Fitting a nanobody to a cyanobacterial DUF3136 protein

The site on this DUF3136 domain-containing protein poses a problem of mixed chemistry. Its largely helical surface sets leucine, methionine and valine, which favor burial, beside lysine and glutamate, which need water or a polar partner. A binder has to accommodate both kinds. All structures and binding outcomes here come from computer prediction, not from measurement.

The target sequence: MTATAPQAPSITIGELEANYQLYCKALKMLIAEKRTLNKIQKTVCWGKLATLHHCLPRQYKSPDYLYAQLLKAQSTPKA

The starting nanobody: EVQLVESGGGLVQAGGSLRLSCVASGINFRLLAMAWYRQPPGNERDWVATIVDGDTAYADSVKGRFTVSRDNAKNTLYLQMNSLEPEDTATYYCWDFVNNIWGQGTLVTVSS

This is the structural model for those sequences.
Amino acid sequence: MTATAPQAPSITIGELEANYQLYCKALKMLIAEKRTLNKIQKTVCWGKLATLHHCLPRQYKSPDYLYAQLLKAQSTPKA
Amino acid sequence: EVQLVESGGGLVQAGGSLRLSCVASGINFRLLAMAWYRQPPGNERDWVATIVDGDTAYADSVKGRFTVSRDNAKNTLYLQMNSLEPEDTATYYCWDFVNNIWGQGTLVTVSS
């Protein structure tokens, strides 16, 4: 059950899937802006990624996993 | 004190075009991750388009007809709507889905 206030009766998986790459990009940009994990976890895009992973865990990675991977990728500066 | 204000709605004939604007105001506002939704009369709010930086996604019902874009210098998000159909009649909302901020909506009526 989401912690969000009452939502539209049908959250379409299709909408979430169509936006998955964009939610990931938004997460990547928030990390690049050096926002704290606590603030990033409160964003709607984090919640959307979490919902998608919950519904389709084999197909879509969790926002926790994505955060860790994206943070590691950004800690490898170009020579 | 971040606000989103949509404008550009109105009455347009089927086959016509209209460009909606969503102007963001407030200190430190950024249009990193924005979306357009619409609510047809008597129906639930439906997703239309999403833009993150320069990458976009569209609902199937509007692909090829609608284009989302932004102008960061003006803190403005645009929705260009072409080949409008009566079923596009709705109140259109912009949404900052990082900060969960919605605009108040702008009504588009497409007559046949």

Residues are numbered sequentially along each chain, not by an antibody scheme. The nanobody meets the target through its three binding loops, CDR1 to CDR3, and through framework residues including Tyr37 and Trp47. Each mutant is built on the current lead, at first the starting design, and compared with it. Mutations are always in the nanobody.

Arg30 in CDR1 forms a salt bridge with target Glu33, while Gly54 in CDR2 grazes target Lys25. Would R30G+G54A be a step backward? No, the prediction is more like standing still, and the lead is unchanged. Gly30 loses the bridge and Ala54 still only grazes Lys25, so this charge pair appears dispensable.

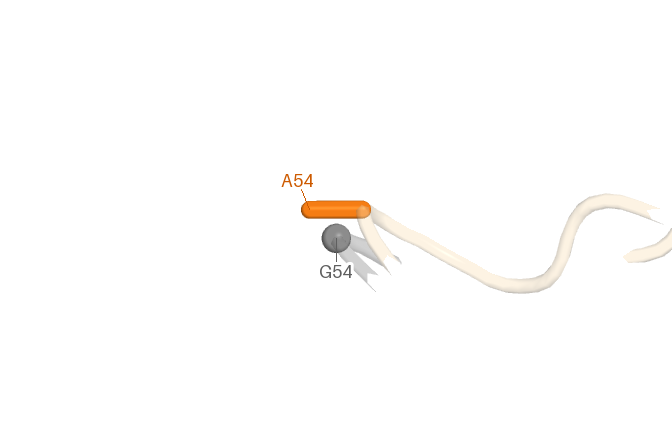
The G54A site, with no target residue near enough to draw; close-ups show old side chains in gray, new ones in orange and target residues in blue. These views use one predicted model apiece and draw its polar contacts as dashes; only those that persist from model to model count as bonds in the text.

R30S+T50N changes the same arginine along with Thr50 in CDR2, which hydrogen-bonds to target Asn19 and rests against Leu22. Does this version have improved binding? No, predicted binding declines sharply, and no reliable complex emerges. Since Arg30 could be replaced before, suspicion falls on Asn50, whose longer amide may not fit where threonine does.

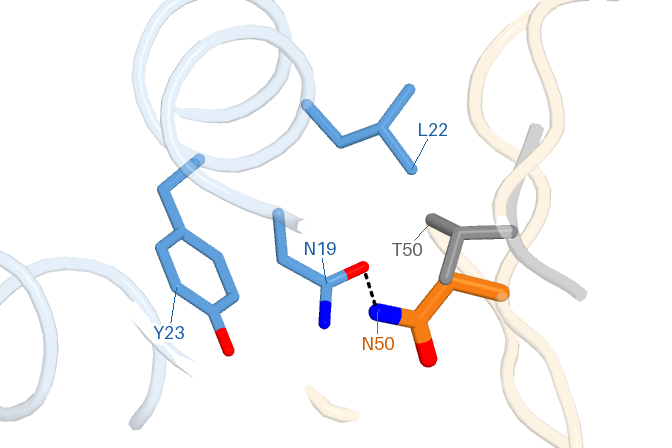
T50N with target Asn19, Leu22 and Tyr23.

In CDR2, Val52 lies against target Leu22, Lys25 and Ala26, and Thr56 just reaches Leu22. Is V52I+T56S a tighter or a looser binder? Looser, by prediction. Ile52 keeps valine's partners and adds Met29, while Ser56 remains marginal. The extra methyl group may crowd the helix, though the contacts show no clear cause and the serine could contribute.

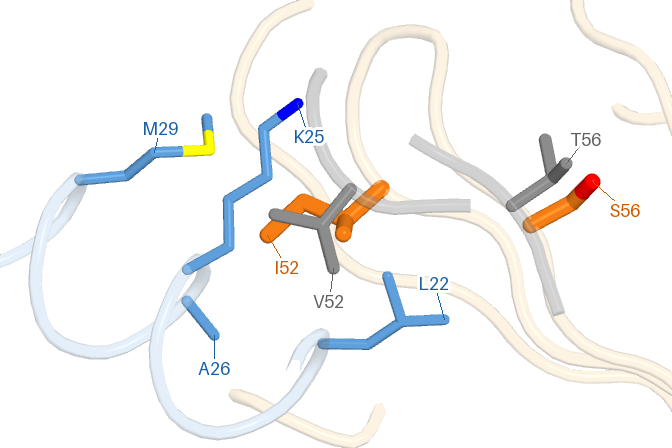
V52I+T56S with target Leu22, Lys25, Ala26 and Met29.

T50D+N99G replaces the threonine that meets target Asn19 and Leu22, plus a CDR3 asparagine that brushes target Arg35. Which direction does predicted binding move? Steeply downward, with no dependable placement of the nanobody. Burying a carboxylate beside leucine is probably costly, although Gly99 might also loosen CDR3.

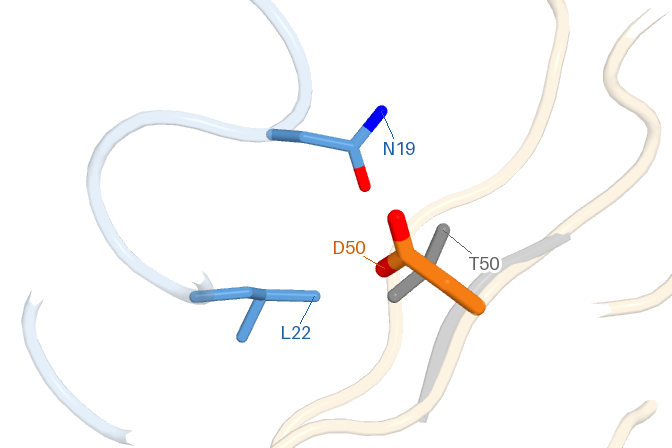
T50D overlaid on the lead's pose, with target Asn19 and Leu22.

In CDR1, Leu32 rests on target Met29 and Ala33 lightly touches target Ala26. Does L32F+A33R improve affinity? Yes, predicted affinity improves, and this mutant becomes the current lead. Phe32 stays on Met29. Arg33 lies along Ala26 and Met29 and forms a salt bridge with target Glu33, despite the like charge of target Arg35 nearby. The nanobody's Asp53 loses its close fit against Lys25. Arginine plausibly suits a spot that is nonpolar at the base and acidic at the tip, but neither mutation is tested alone.

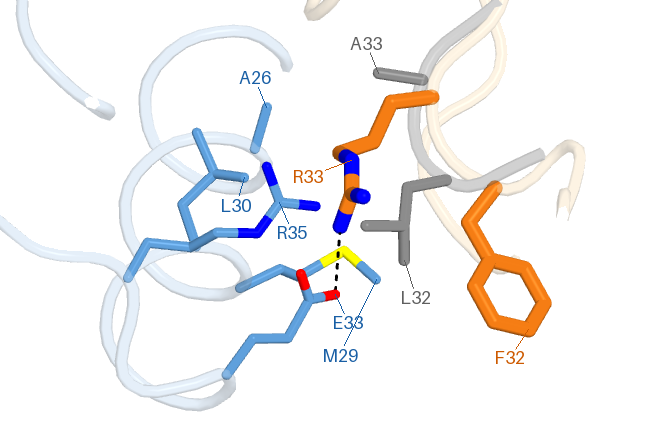
L32F+A33R with target Ala26, Met29, Leu30, Glu33 and Arg35.

Phe97 in CDR3 contacts target Tyr23, Val44 and Cys45, and its backbone hydrogen-bonds to the backbone of the latter two. Gly54 skims target Lys25. Would G54N+F97L be a step backward? No, it is a predicted step forward and becomes the current lead. Leu97 keeps the backbone bonds but nestles only against Val44, and Asn54 has no lasting partner. Elsewhere in the nanobody, Asp53 settles back against Lys25, Asp55 gains Leu22, and Glu44 leaves target Pro9. The pair may let CDR2 seat better.

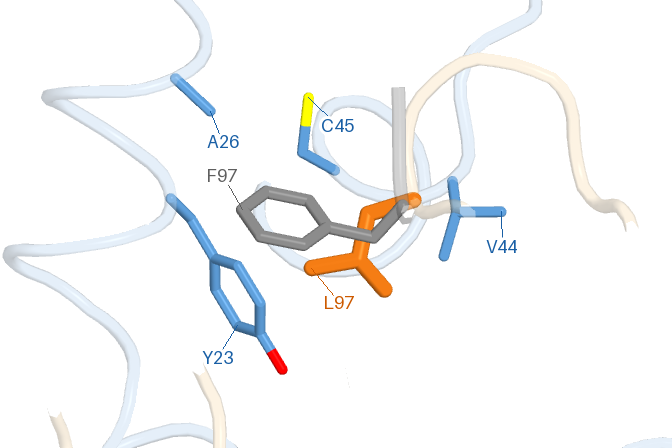
F97L with target Tyr23, Ala26, Val44 and Cys45.

In CDR1, Phe29 makes no regular contact with the target, whereas Phe32 covers target Met29. Does F29L+F32S bind better than the current lead? No, predicted binding is on a par, so the lead stays. Leu29 is also unengaged, Ser32 hardly reaches Met29, and the nanobody's Arg45 gains a backbone hydrogen bond with target Ser10. The ring at 32 seems optional.

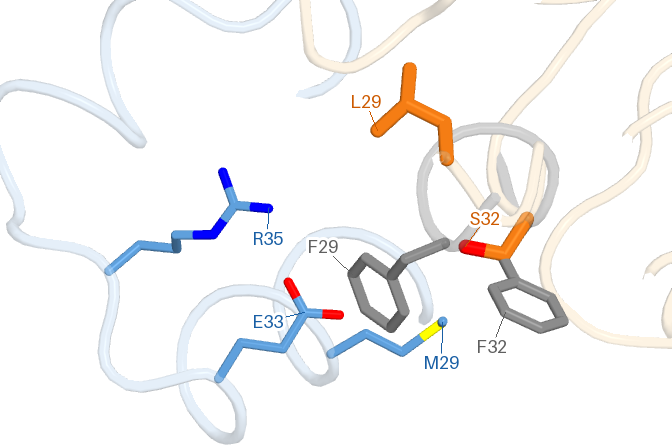
F29L+F32S with target Met29, Glu33 and Arg35.

V52Y+N100I alters the valine set against target Leu22, Lys25 and Ala26, and a CDR3 asparagine that leans on target Val44. Is the mutant tighter or looser? Much looser in the prediction, which finds no convincing binding mode. Tyrosine is probably too large for valine's place, in keeping with the isoleucine result, though Ile100 may share the blame.

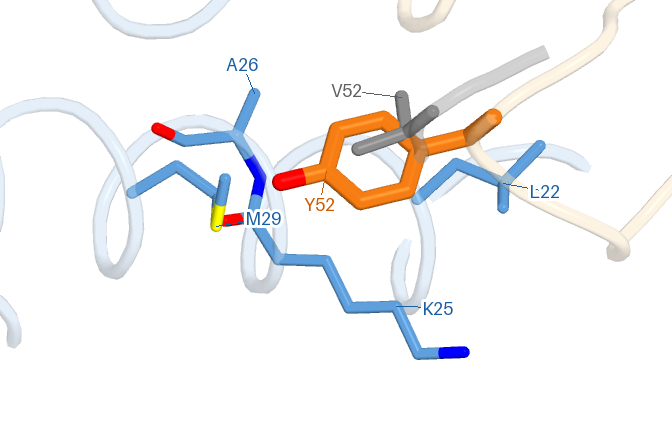
V52Y with target Leu22, Lys25, Ala26 and Met29.

Thr50 hydrogen-bonds to target Asn19 beside Leu22, and Asp55 in CDR2 touches Leu22 and forms a salt bridge with target Lys25. Which way does T50V+D55H move binding? Far downward, as computed, leaving no trustworthy pose. Valine has threonine's shape without its hydroxyl, and histidine lacks aspartate's negative charge. Either loss could be responsible.

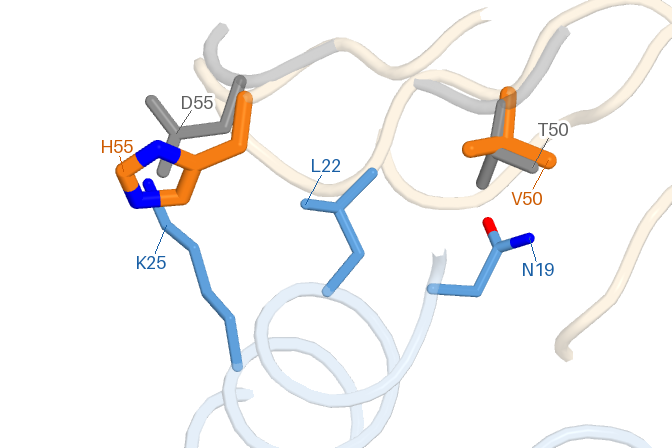
T50V+D55H overlaid on the lead's pose, with target Asn19, Leu22 and Lys25.

Asp53 in CDR2 lies against target Lys25 and Met29 and pairs with the lysine's charge. Leu97 touches target Val44 and makes the backbone bonds. Can you tell whether D53N+L97M improves affinity? Predicted affinity drops a long way. Asn53 retains only Met29, while Met97 keeps the backbone bonds but trades side-chain contact with Val44 for Tyr23. The lost bridge, the altered fit or both could matter.

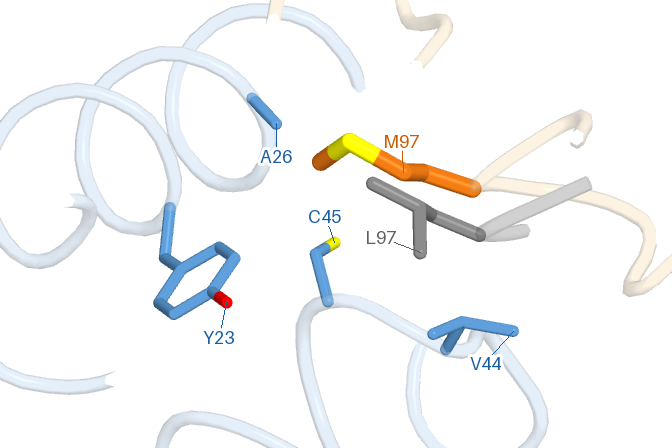
L97M with target Tyr23, Ala26, Val44 and Cys45.

V52E+T56I changes the valine facing target Leu22, Lys25 and Ala26, and the threonine at the fringe of Leu22. Would this be a step backward? Yes, predicted binding worsens greatly, and the complex cannot be placed with confidence. Even with Lys25 nearby, glutamate probably brings too much length and charge to a snug, largely nonpolar spot. The effect of Ile56 cannot be separated.

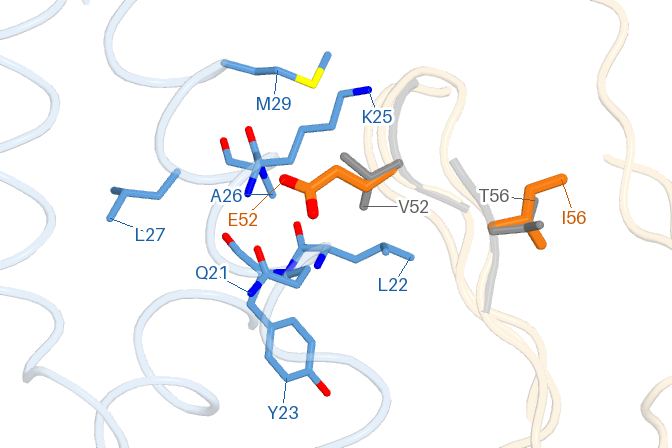
V52E+T56I overlaid on the lead's pose, with target residues including Leu22, Lys25, Ala26 and Met29.

Ile51 in CDR2 has no consistent target partner, while Asp53 meets target Met29 and bridges to Lys25. Has binding improved with I51L+D53G? No, it is predicted to be about equal, and the lead is kept. Leu51 stays out of contact and Gly53 only brushes Lys25 and Met29. The bridge thus looks expendable, perhaps because Asp55 serves the same lysine, and its loss alone is a poor explanation for D53N+L97M.

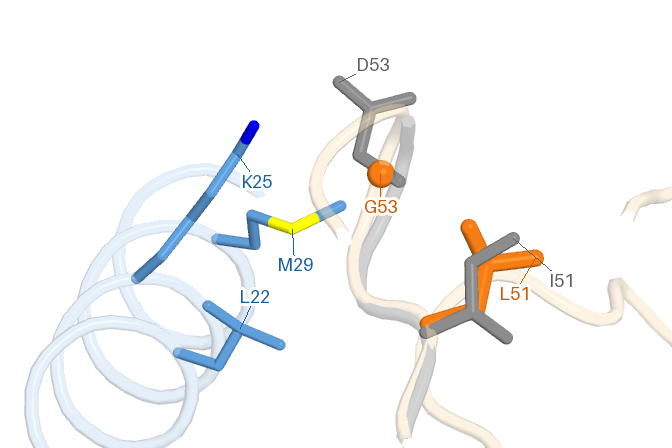
I51L+D53G with target Leu22, Lys25 and Met29.

Phe32 and Arg33 both cover target Met29, and the arginine also touches Ala26 and bridges to Glu33. Is F32A+R33A tighter or looser? Neither; predicted affinity roughly matches the current lead, which stays. Ala32 loses contact and Ala33 only skims target Ala26 and Cys45. This is surprising, given the earlier gain at these positions. The contacts do not explain it, but neither large side chain appears essential in this background.

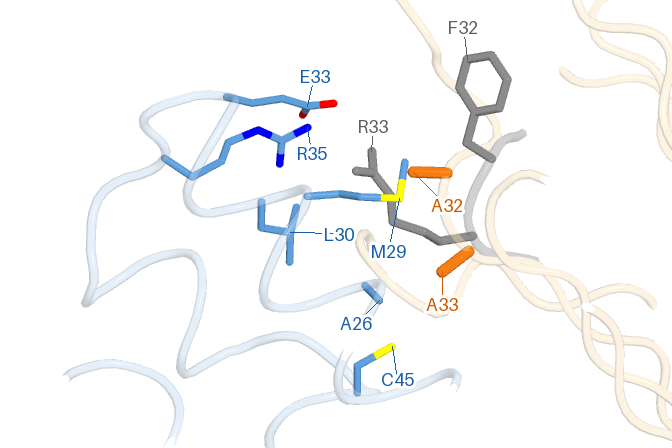
F32A+R33A with target Ala26, Met29, Leu30, Glu33, Arg35 and Cys45.

F29R+N100M replaces the unengaged CDR1 phenylalanine and the asparagine next to target Val44. Which direction does binding take? Downward, in the prediction. Arg29 finds no partner, and although Met100 touches Val44, the nanobody's Leu97 no longer fits against it. Methionine may displace its neighbor, or arginine may unsettle CDR1.

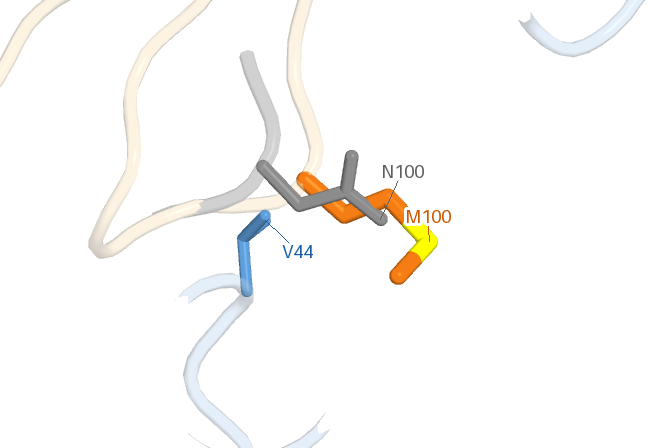
N100M with target Val44.

Phe29 sits clear of the target, while Leu97 fits against target Val44 and bonds to the backbone of Val44 and Cys45. Does F29I+L97A improve affinity? No, predicted affinity falls heavily, and no credible complex remains. Alanine could make the same backbone bonds, so a larger nonpolar side chain may be needed to hold them in place. Leucine was tolerated at 29, making Ile29 the less likely cause.

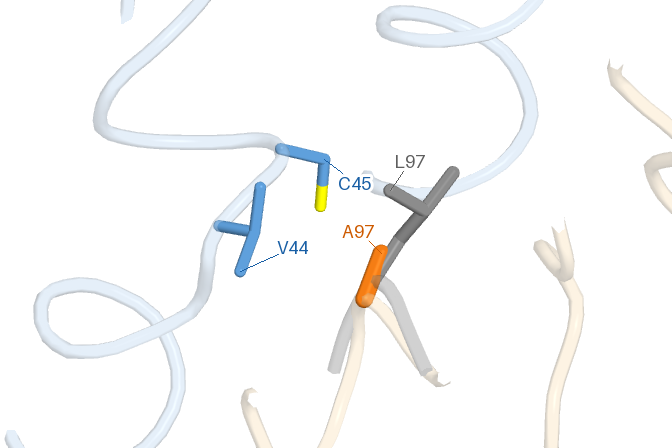
L97A overlaid on the lead's pose, with target Val44 and Cys45.

In CDR2, Asp53 engages target Lys25 and Met29, and Ala57 sits just within reach of target Ala18, Asn19 and Leu22. Would D53S+A57L be a step backward? Yes, a large one by prediction. The nanobody shifts position, and neither new residue holds a contact. Because glycine was tolerated at 53, a reasonable inference is that Leu57 is too bulky to lie so near the helix.

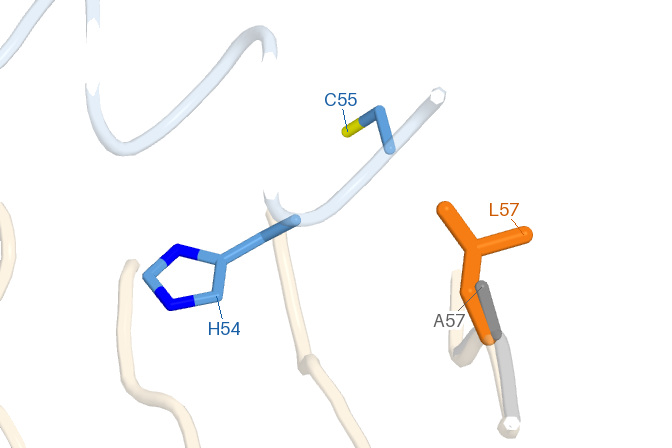
A57L with the lead overlaid on the mutant's pose, showing target His54 and Cys55.

In CDR3, Val98 rests on target Leu30 and Asn100 on target Val44. Does V98T+N100T have improved binding? No, predicted binding declines. Thr98 keeps Leu30 and adds target Thr43, but Thr100 loses contact. The nanobody's Trp95 leaves target Lys48, and Leu97 swaps its side-chain contact from Val44 to Tyr23. A weakened grip around Val44 is a plausible cause.

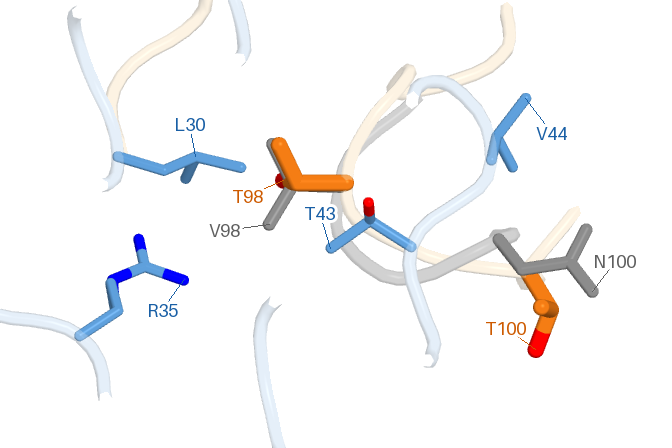
V98T+N100T with target Leu30, Arg35, Thr43 and Val44.

L97F+V98E changes the leucine that binds along target Val44 and Cys45, and the valine on target Leu30. Is this mutant tighter or looser? It is predicted to be looser. Phe97 touches Val44 and Cys45 but loses the backbone bond to Cys45, while Glu98 keeps Leu30 and gains a salt bridge with target Arg35. Elsewhere, the nanobody's Arg33 leaves Met29, Asp55 leaves Leu22, and Tyr37 loses a hydrogen bond to Lys48. The new bridge apparently cannot offset these scattered losses.

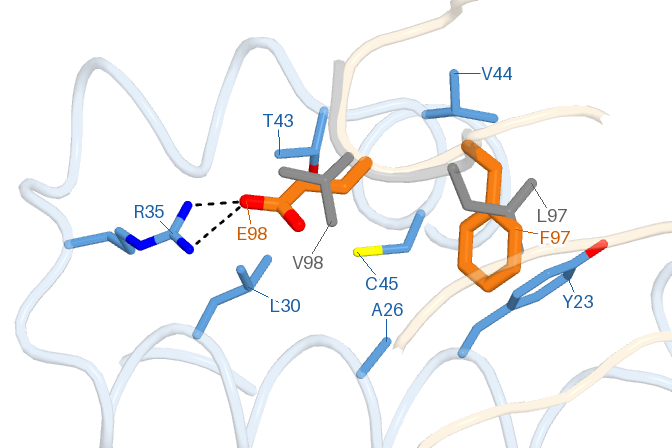
L97F+V98E with target Tyr23, Ala26, Leu30, Arg35, Thr43, Val44 and Cys45.

The best design overall carries L32F+A33R+G54N+F97L. It is predicted to bind far better than the starting nanobody, with a confidently modelled interface.

Its sequence: EVQLVESGGGLVQAGGSLRLSCVASGINFRLFRMAWYRQPPGNERDWVATIVDNDTAYADSVKGRFTVSRDNAKNTLYLQMNSLEPEDTATYYCWDLVNNIWGQGTLVTVSS

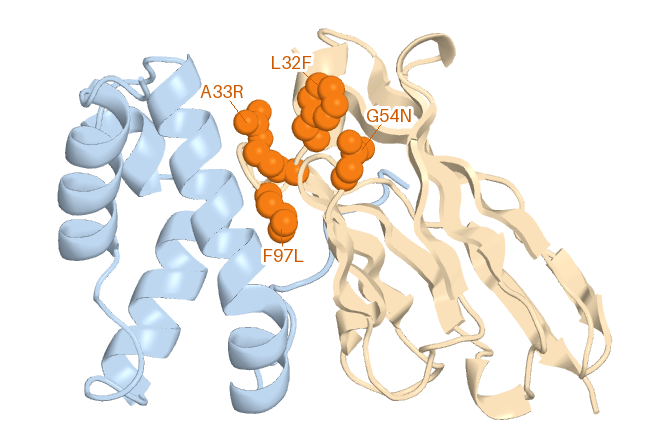
The final complex, with the target in pale blue, the nanobody in pale orange and side chains that differ from the start as orange spheres.

Because the mutations come in pairs, what this target wants is partly inferred. The predictions favor a close fit of CDR2 against the helix bearing target Asn19, Leu22 and Lys25. That means a small hydroxyl-bearing threonine at 50, a compact nonpolar valine at 52, a small residue at 57 and probably an acid at 55. In CDR3 they favor leucine at 97, with its backbone bonded to target Val44 and Cys45, flanked by Val98 on target Leu30 and Asn100 on Val44. The nanobody's Tyr37, Trp47 and Trp95 supply aromatic contacts around target Glu15, Ala18, Asn19, Val44 and Lys48, although they are never varied.

Nanobody positions 30, 32, 33 and 53 look more forgiving, since each can be cut back to a small residue in at least one mutant without a predicted penalty. The predictions argue against added bulk at 52 or 57, charge at 50 or 52, trimming 97 to alanine, and gaining a peripheral salt bridge at the expense of the fit around target Leu22 and Val44.